Scientist: The target is UPF0434 protein MCOL_V222778 from Mycobacteriales: MIDDALLSILVCPDDRGPLVLVGSEWLYNPRLRRAYRIEDGIPVLLIDEARDVGEEEHARIMAEGRPADPR

The starting nanobody, numbered sequentially along its chain, is: DVQLVESGGGLVHPGGSLRLSCAASGRTSSVHSMGWFRQAPGKDREFVAAILLSGGRTYYADSVQGRFTISRDNDKNSVYLQMNSLKPEDTAVYYCAALGLNVLSSAEYYYDYWGRGTQVTVSS

Co-folded model of the target and the binder:
């Protein structure tokens, strides 16, 4: 499990922008649609090993990344 | 703090081999991974290889995969880069770098400590 302090300072190795935690396994860049794996609690921020995320998965991630909003 | 000193650079013919060493000193217990970067004249510095000091997991740039091997010696606080089948395009200043976060990364931005570099020249 990734430490919140570490998560708050991690940035994408490509664009240096913020990352979104997806479940416990991925750090996601919604701007470039790239996901980086967290392996045994260690972020693997390797551009060559990033997973490309398609438009359908991106939409699902962005919808699930928000808490339910009853307004 | 952490100081890194590279050694082992030199001139070698194409197809030859060199072994680079990087000795870490100072507060080495705060270092979680180390790596090698290189910069050829007129080019941006590029990632070569990295190793997690706990467990020894390694990663390599595609351009060196299969020819270079990164390794470590925890007793000597050192990492090594064995470079085989060297090509003229491997000519560069090679830098040792160390990362204090518990992260494995190819992005130089994450590396907190850097050596002065050692020159590797591959030429006939």
């Amino acid at each position: 499990m990734i430490d919140d302090a570490l998560l708050s300072i991690l940035v994408c190795p490509d664009d240096r922008g913020p990352l979104v935690l997806v479940g416990s396994e991925w750090l996601y860049n919604p701007r470039l649609r790239r996901a980086y794996r967290i392996e045994d609690g260690i972020p693997v921020l390797l551009i060559d090993e990033a997973r490309d995320v398609g438009e359908e998965e991106h939409a699902r991630i962005m919808a699930e990344g928000r808490p339910a909003d009853p307004r | 703090d952490v100081q890194l000193v590279e050694s082992g650079g030199g001139l070698v013919h194409p197809g030859g081999s060199l072994r680079l060493s990087c000795a870490a000193s100072g507060r080495t217990s705060s270092v979680h991974s180390m790596g090698w970067f290189r910069q050829a004249p007129g080019k941006d510095r590029e990632f070569v290889a990295a190793i997690l000091l706990s467990g020894g997991r390694t990663y390599y740039a595609d351009s060196v995969q299969g020819r270079f091997t990164i390794s470590r010696d925890n007793d000597k606080n050192s990492v090594y880069l064995q470079m085989n089948s060297l090509k003229p395009e491997d000519t560069a200043v090679y830098y040792c770098a160390a990362l204090g976060l518990n992260v494995l990364s190819s992005a130089e931005y994450y590396y907190d400590y850097w050596g002065r570099g050692t020159q590797v020249t591959v030429s006939s």

Colleague: All structures and binding effects here are predicted by computation, not measured in a laboratory.

Scientist: Is predicted binding impaired by Y110W in the nanobody's CDR3?

Colleague: Yes, impaired. Tyrosine lies against target L10 and L45 and hydrogen-bonds to the backbone of target V11. With tryptophan, no reliable binding pose emerges. The larger ring may not fit, and it lacks tyrosine's hydroxyl.

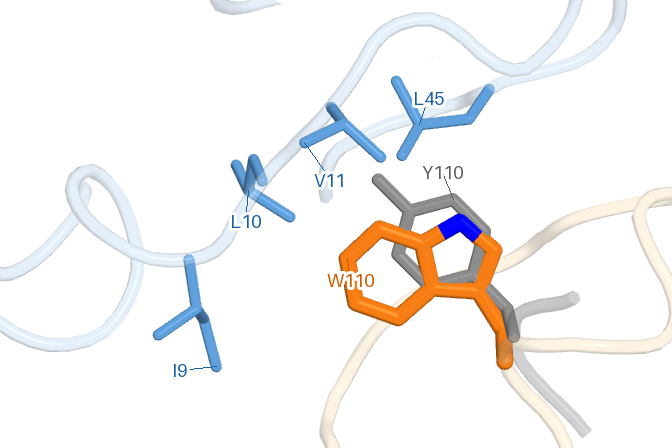
Y110W is shown near target I9, L10, V11 and L45, with the old side chain gray, the new one orange and target residues blue. Each close-up shows one of several predicted models, with close polar atoms joined by dashes; the description keeps to bonds found in a majority of the models.

Scientist: Do Y59Q in CDR2 and S105L in CDR3 make the modelled binder stickier?

Colleague: No, less sticky. Y59 rests on target L46 and E49, while S105 touches target L45 and hydrogen-bonds to its backbone. The variant's placement is uncertain, and either the lost ring or the lost hydroxyl could be responsible.

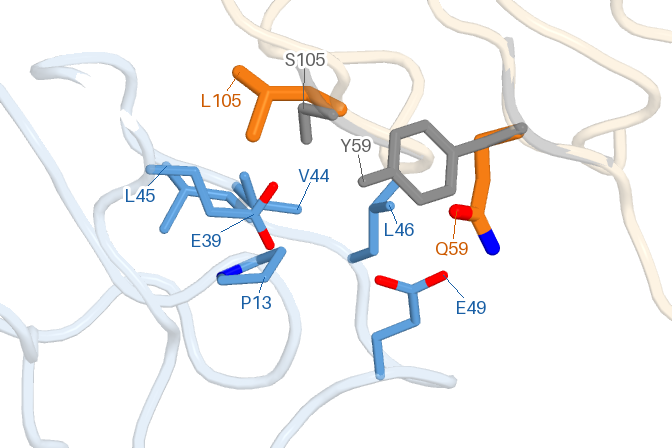
Y59Q and S105L are overlaid on the earlier pose near target V44, L45, L46 and E49.

Scientist: After L52I in CDR2 and L101M in CDR3, does it bind more or less avidly?

Colleague: Apparently neither; predicted binding looks unchanged. Isoleucine still meets target I42, and methionine still covers L6 and I9 on the target's helix. Both substitutions preserve hydrophobic character, which may be enough. The starting design remains our template, the best so far.

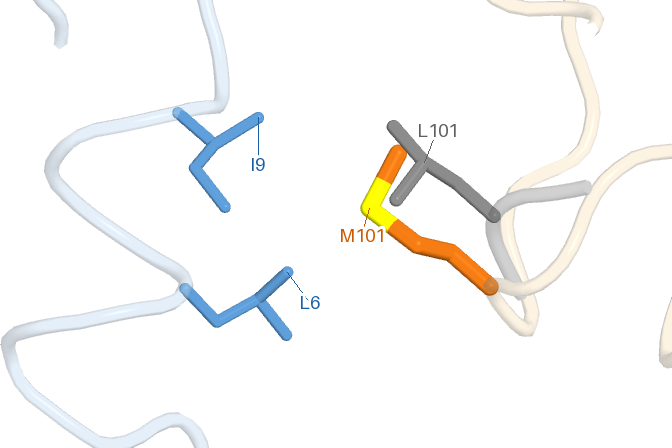
L101M is shown beside target L6 and I9.

Scientist: Is Y59L with N102I, in CDR3, harmful or helpful?

Colleague: Harmful, the predictions suggest. The pair removes the ring lying on target L46 and E49, along with an asparagine that only grazes target L6, I42 and P43. No dependable pose results, so I can't divide the blame.

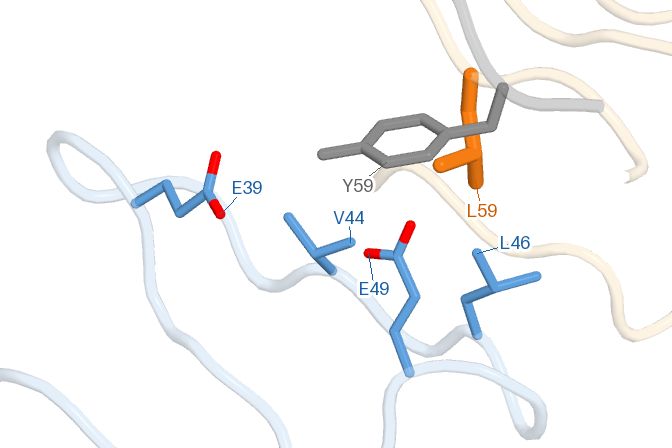
Y59L is shown near target E39, V44, L46 and E49.

Scientist: Is the effect of L52G with Y110E on computed affinity positive, negative, or null?

Colleague: Negative, and the binding geometry becomes uncertain. Glycine has no side chain to offer target I42, and glutamate replaces the ring against target L10 and L45 with a charge. Either could be costly on a hydrophobic surface.

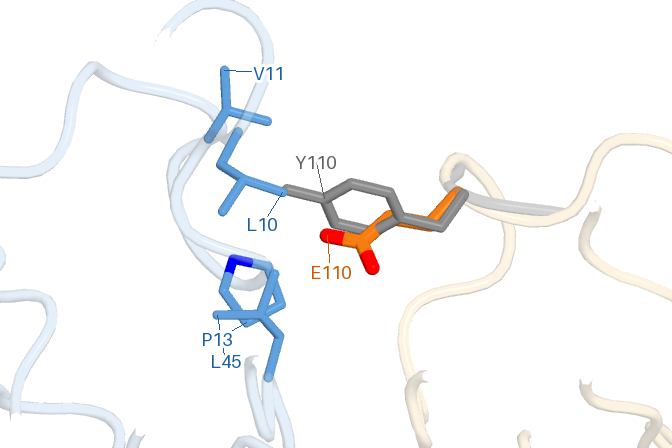
Y110E is overlaid on the earlier pose near target L10, V11, P13 and L45.

Scientist: Should I expect V103T and L104W in CDR3 to leave binding intact, or change it?

Colleague: Expect a change for the worse. V103 nestles among target L6, P43 and L45, while L104 forms backbone-to-backbone hydrogen bonds with target P43 and L45. The variant has no trustworthy pose. Threonine's polarity or tryptophan's bulk might disturb that close pairing.

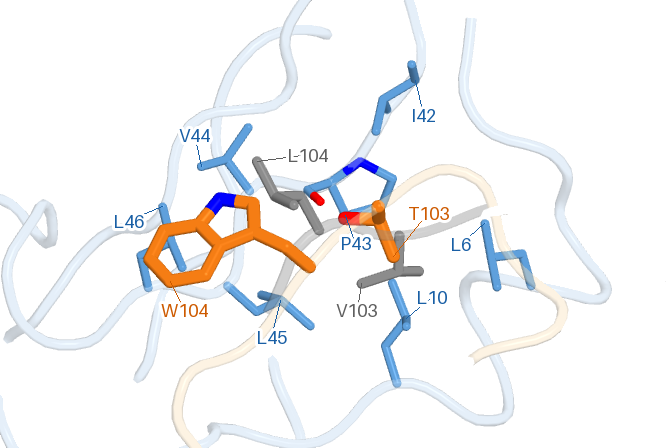
V103T and L104W are overlaid on the earlier pose near target L6, P43, V44 and L45.

Scientist: Is binding impaired by G55I in CDR2?

Colleague: No, it's predicted to be preserved. Neither glycine nor isoleucine makes steady contact with the target in this setting, and the template stays as it is.

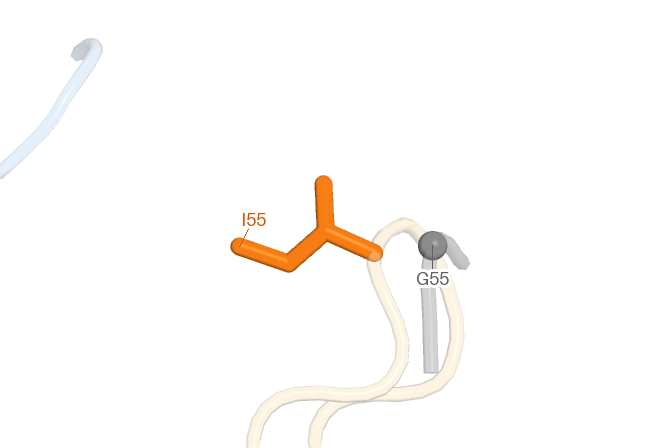
G55I is shown with no target residue close enough to draw.

Scientist: Does L101V make the binder stickier?

Colleague: No, about equally sticky in the model. Leucine reaches target L6 and I9, while the shorter valine keeps only L6. Full coverage of that helix seems dispensable, but we retain leucine at this step.

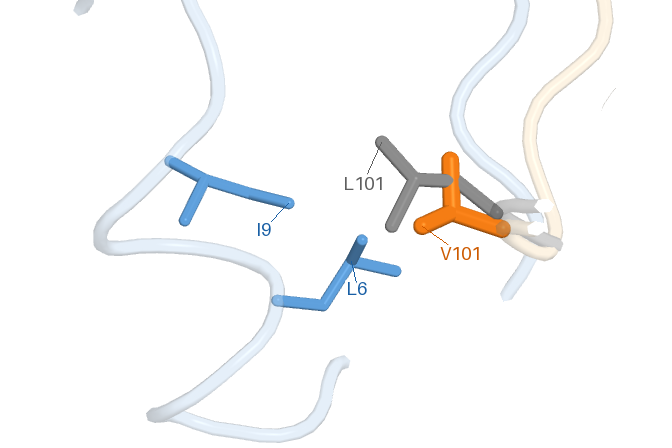
L101V is shown beside target L6 and I9.

Scientist: After L52V and N102R, does it bind more or less avidly?

Colleague: More avidly, by prediction, so both enter the template. Valine keeps leucine's contact with target I42. Arginine now leans on I42 too, where asparagine only brushed the surface. Its long hydrocarbon stem may suit that residue, though this step doesn't separate the substitutions.

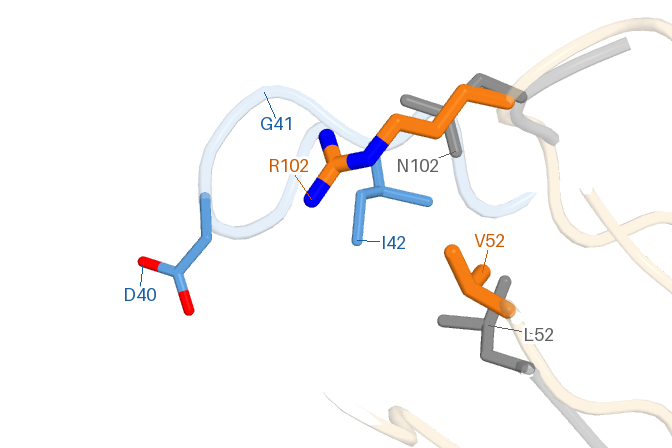
N102R and L52V are shown near target D40, G41 and I42.

Scientist: Is A107D in CDR3 harmful or helpful?

Colleague: Helpful, as modelled, and it joins the template. Alanine hardly reaches target P13, whereas aspartate forms a salt bridge with target R16, a plausible source of the gain. Elsewhere, binder R57 gains a salt bridge to target E49, Y59 a hydrogen bond to target D48, and L104 a contact with target V44. Binder Y109 loses its hydrogen bond to the backbone of target C12.

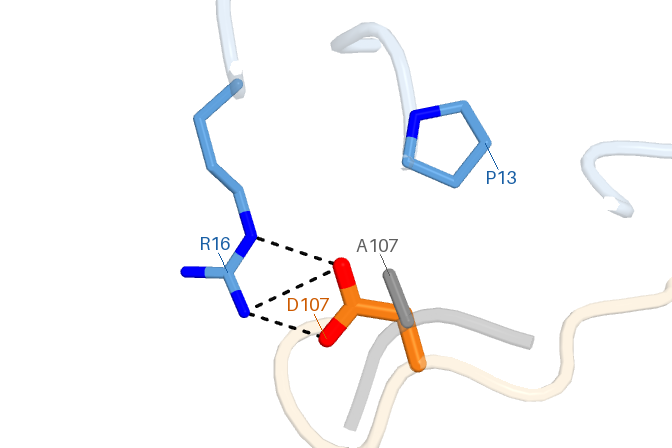
A107D is shown beside target P13 and R16.

Scientist: Is the effect of R102Y with D107T on affinity positive, negative, or null?

Colleague: Strongly negative, in the prediction. Tyrosine only skims target I42 and P43, where arginine sat firmly on I42. Threonine touches target P13 but gives up the salt bridge to R16. Binder R57 also loses target E49, and L104 loses target V44. Removing either charged side chain could contribute.

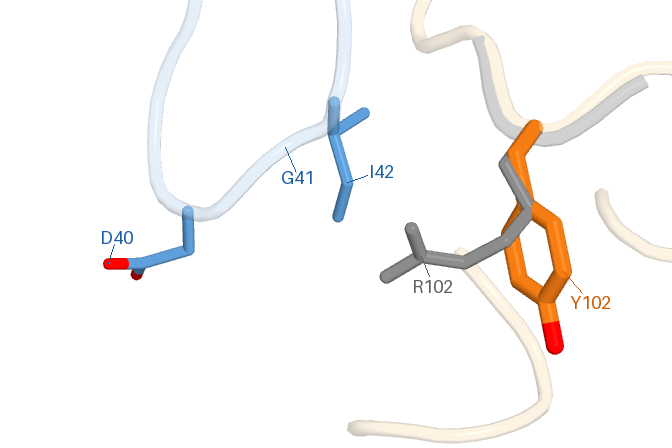
R102Y is shown near target D40, G41 and I42.

Scientist: Should I expect R102S alone to leave binding intact, or change it?

Colleague: Expect it to become much worse, with no reliable pose. This isolates R102 as important to the template. Serine is probably too short to cover target I42, and it lacks a positive charge to complement nearby target D40.

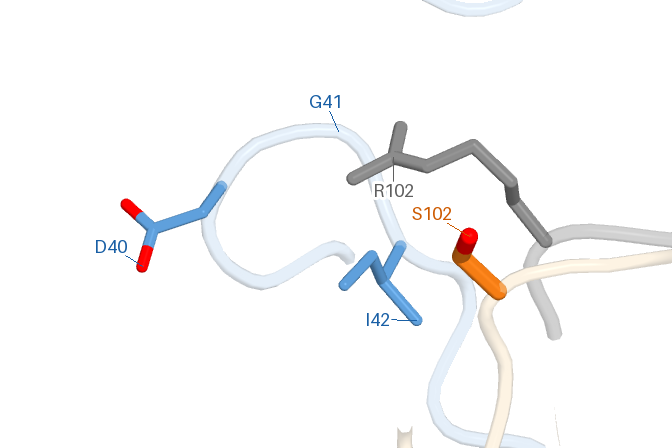
R102S is overlaid on the earlier pose near target D40, G41 and I42.

Scientist: Is predicted binding impaired by Y59W?

Colleague: Yes, impaired. Tyrosine contacts target L46 and E49 and hydrogen-bonds to D48. Tryptophan lies against target E39, V44 and L46 but loses that bond, while binder R57 switches a salt bridge from target E49 to D40. An aromatic ring alone seems insufficient; tyrosine's shape and hydroxyl may both matter.

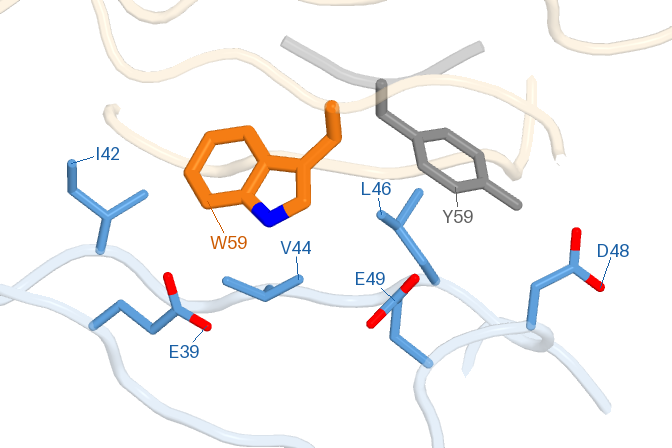
Y59W is shown among target E39, V44, L46, D48 and E49.

Scientist: Do L99S and L101V, both in CDR3, make the binder stickier?

Colleague: Yes, stickier by prediction, and both carry forward. Position 99 has no steady target contact either way. Valine only grazes target L6 and L10, where leucine covered L6 and I9, but binder Y109 gains a hydrogen bond to target I9's backbone. Perhaps the loop settles differently. L101V alone was neutral on an earlier template, which doesn't establish that serine deserves the credit.

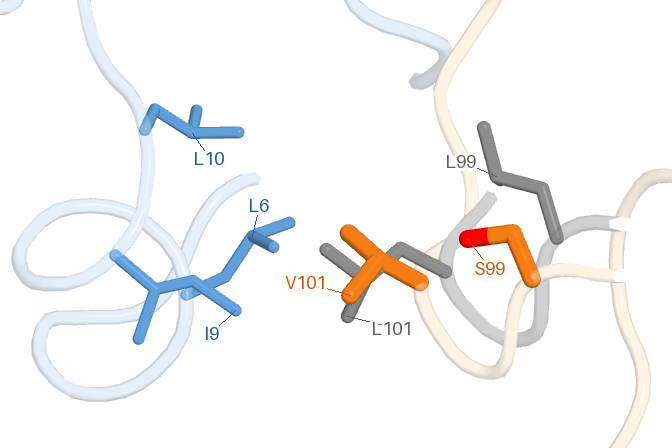
L101V and L99S are shown with target L6, I9 and L10.

Scientist: After Y59A and Y110V, does it bind more or less avidly?

Colleague: Less avidly, the model suggests. Alanine still touches target L46 but loses the hydrogen bond to D48. Valine gives up tyrosine's contacts with target L10, V11 and L45, and binder Y109 loses its bond to target I9. Binder V101 gains contact with target L6, and R102 with target I42 and the D40 backbone, but these apparently don't compensate.

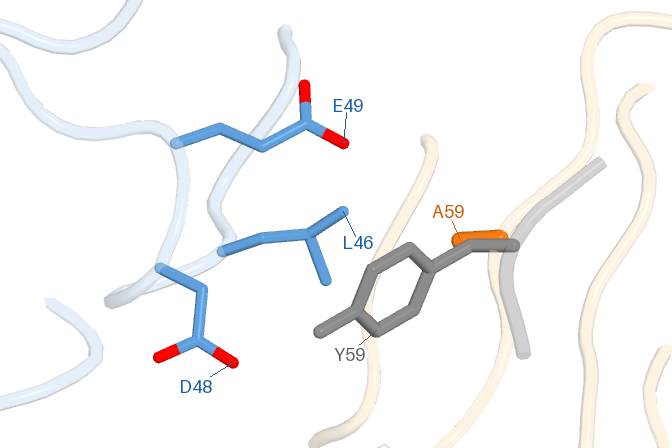
Y59A is shown near target L46, D48 and E49.

Scientist: Is G55I harmful or helpful on the current template?

Colleague: Helpful in this prediction, so it's kept. Where glycine has no steady contact, isoleucine now lightly touches target E39, D40 and I42, and binder R102 gains contact with I42. It may help seat that arginine. The same substitution was neutral earlier, so its value seems to depend on the surrounding design.

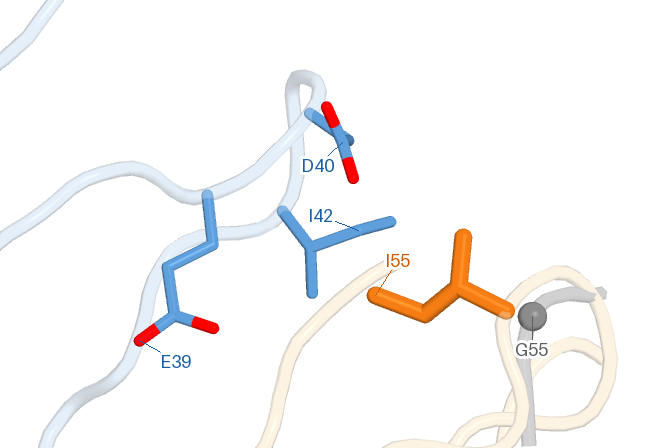
G55I is shown near target E39, D40 and I42.

Scientist: Is the effect of S106E in CDR3 on computed affinity positive, negative, or null?

Colleague: Essentially null. Serine and glutamate both just brush target L46, and the new charge finds no salt-bridge partner. The template keeps serine at this step.

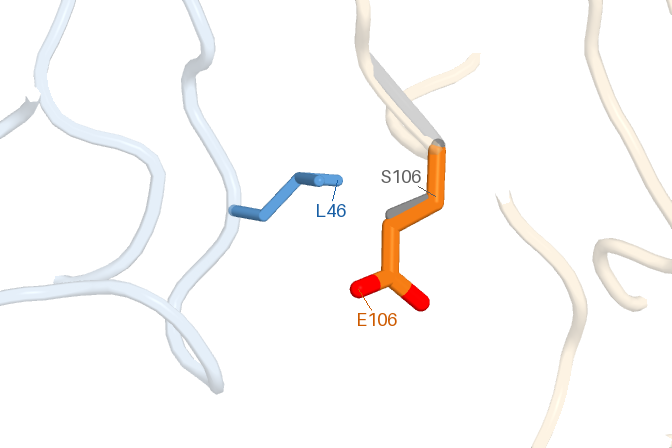
S106E is shown beside target L46.

Scientist: Should I expect S33L in CDR1, together with S106E, to leave binding intact, or change it?

Colleague: Expect a change for the better, and both enter the template. Since S106E alone was neutral on the same template, the gain points to S33L, by itself or in combination. The contacts don't explain it: position 33 has no steady target contact before or after, and position 106 still only brushes target L46.

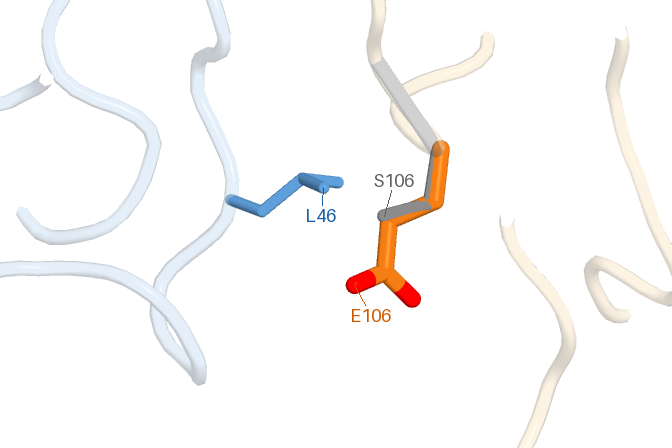
S106E is shown next to target L46.

Scientist: Is predicted binding impaired by Y59D with L104M?

Colleague: Yes, severely, and no dependable pose remains. Aspartate replaces a tyrosine that touches target L46 and hydrogen-bonds to D48, so it may be repelled by that acidic region. Methionine could still make L104's backbone bonds to target P43 and L45, but might fit less well against V44 and L46. Their effects can't be separated.

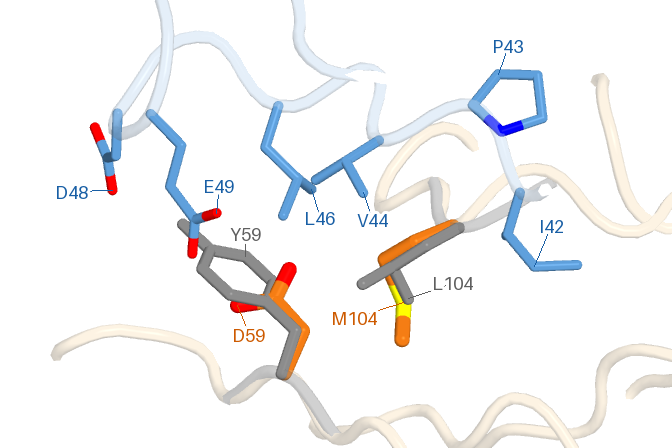
L104M and Y59D are overlaid on the earlier pose near target P43, V44, L46, D48 and E49.

Scientist: Which design comes out best overall?

Colleague: The template carrying S33L, L52V, G55I, L99S, L101V, N102R, S106E and A107D. It is predicted to bind far better than the start, with a confidently modelled interface. Its sequence is: DVQLVESGGGLVHPGGSLRLSCAASGRTSSVHLMGWFRQAPGKDREFVAAIVLSIGRTYYADSVQGRFTISRDNDKNSVYLQMNSLKPEDTAVYYCAASGVRVLSEDEYYYDYWGRGTQVTVSS

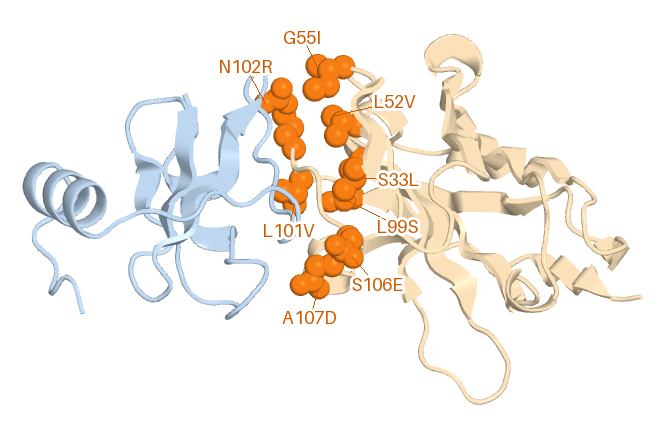
The final complex shows the target in pale blue, the binder in pale orange and side chains that differ from the start as orange spheres.

Scientist: What does this target want from a binder?

Colleague: The predictions favor a hydrophobic center with complementary charges around it. In CDR3, V103 lies against target P43 and L45, and L104 pairs with their backbone while covering target V44 and L46. Binder Y110 covers target L10 and L45 and bonds to the V11 backbone, with Y109 alongside at target I9 and V11. Target I42 suits an aliphatic side chain at binder 52 and arginine at 102, with isoleucine at 55 helping in the later design. Binder 101 accepts several hydrophobic residues.

Around that center, the models favor binder D107 facing target R16, R57 facing target E39 and E49, and Y59 reaching target L46 and D48. They argue against shortening R102 to serine or replacing Y59 or Y110, even with tryptophan. Changes at binder 103 to 105, or an acid at 59, also warrant caution, although those appear only in paired substitutions.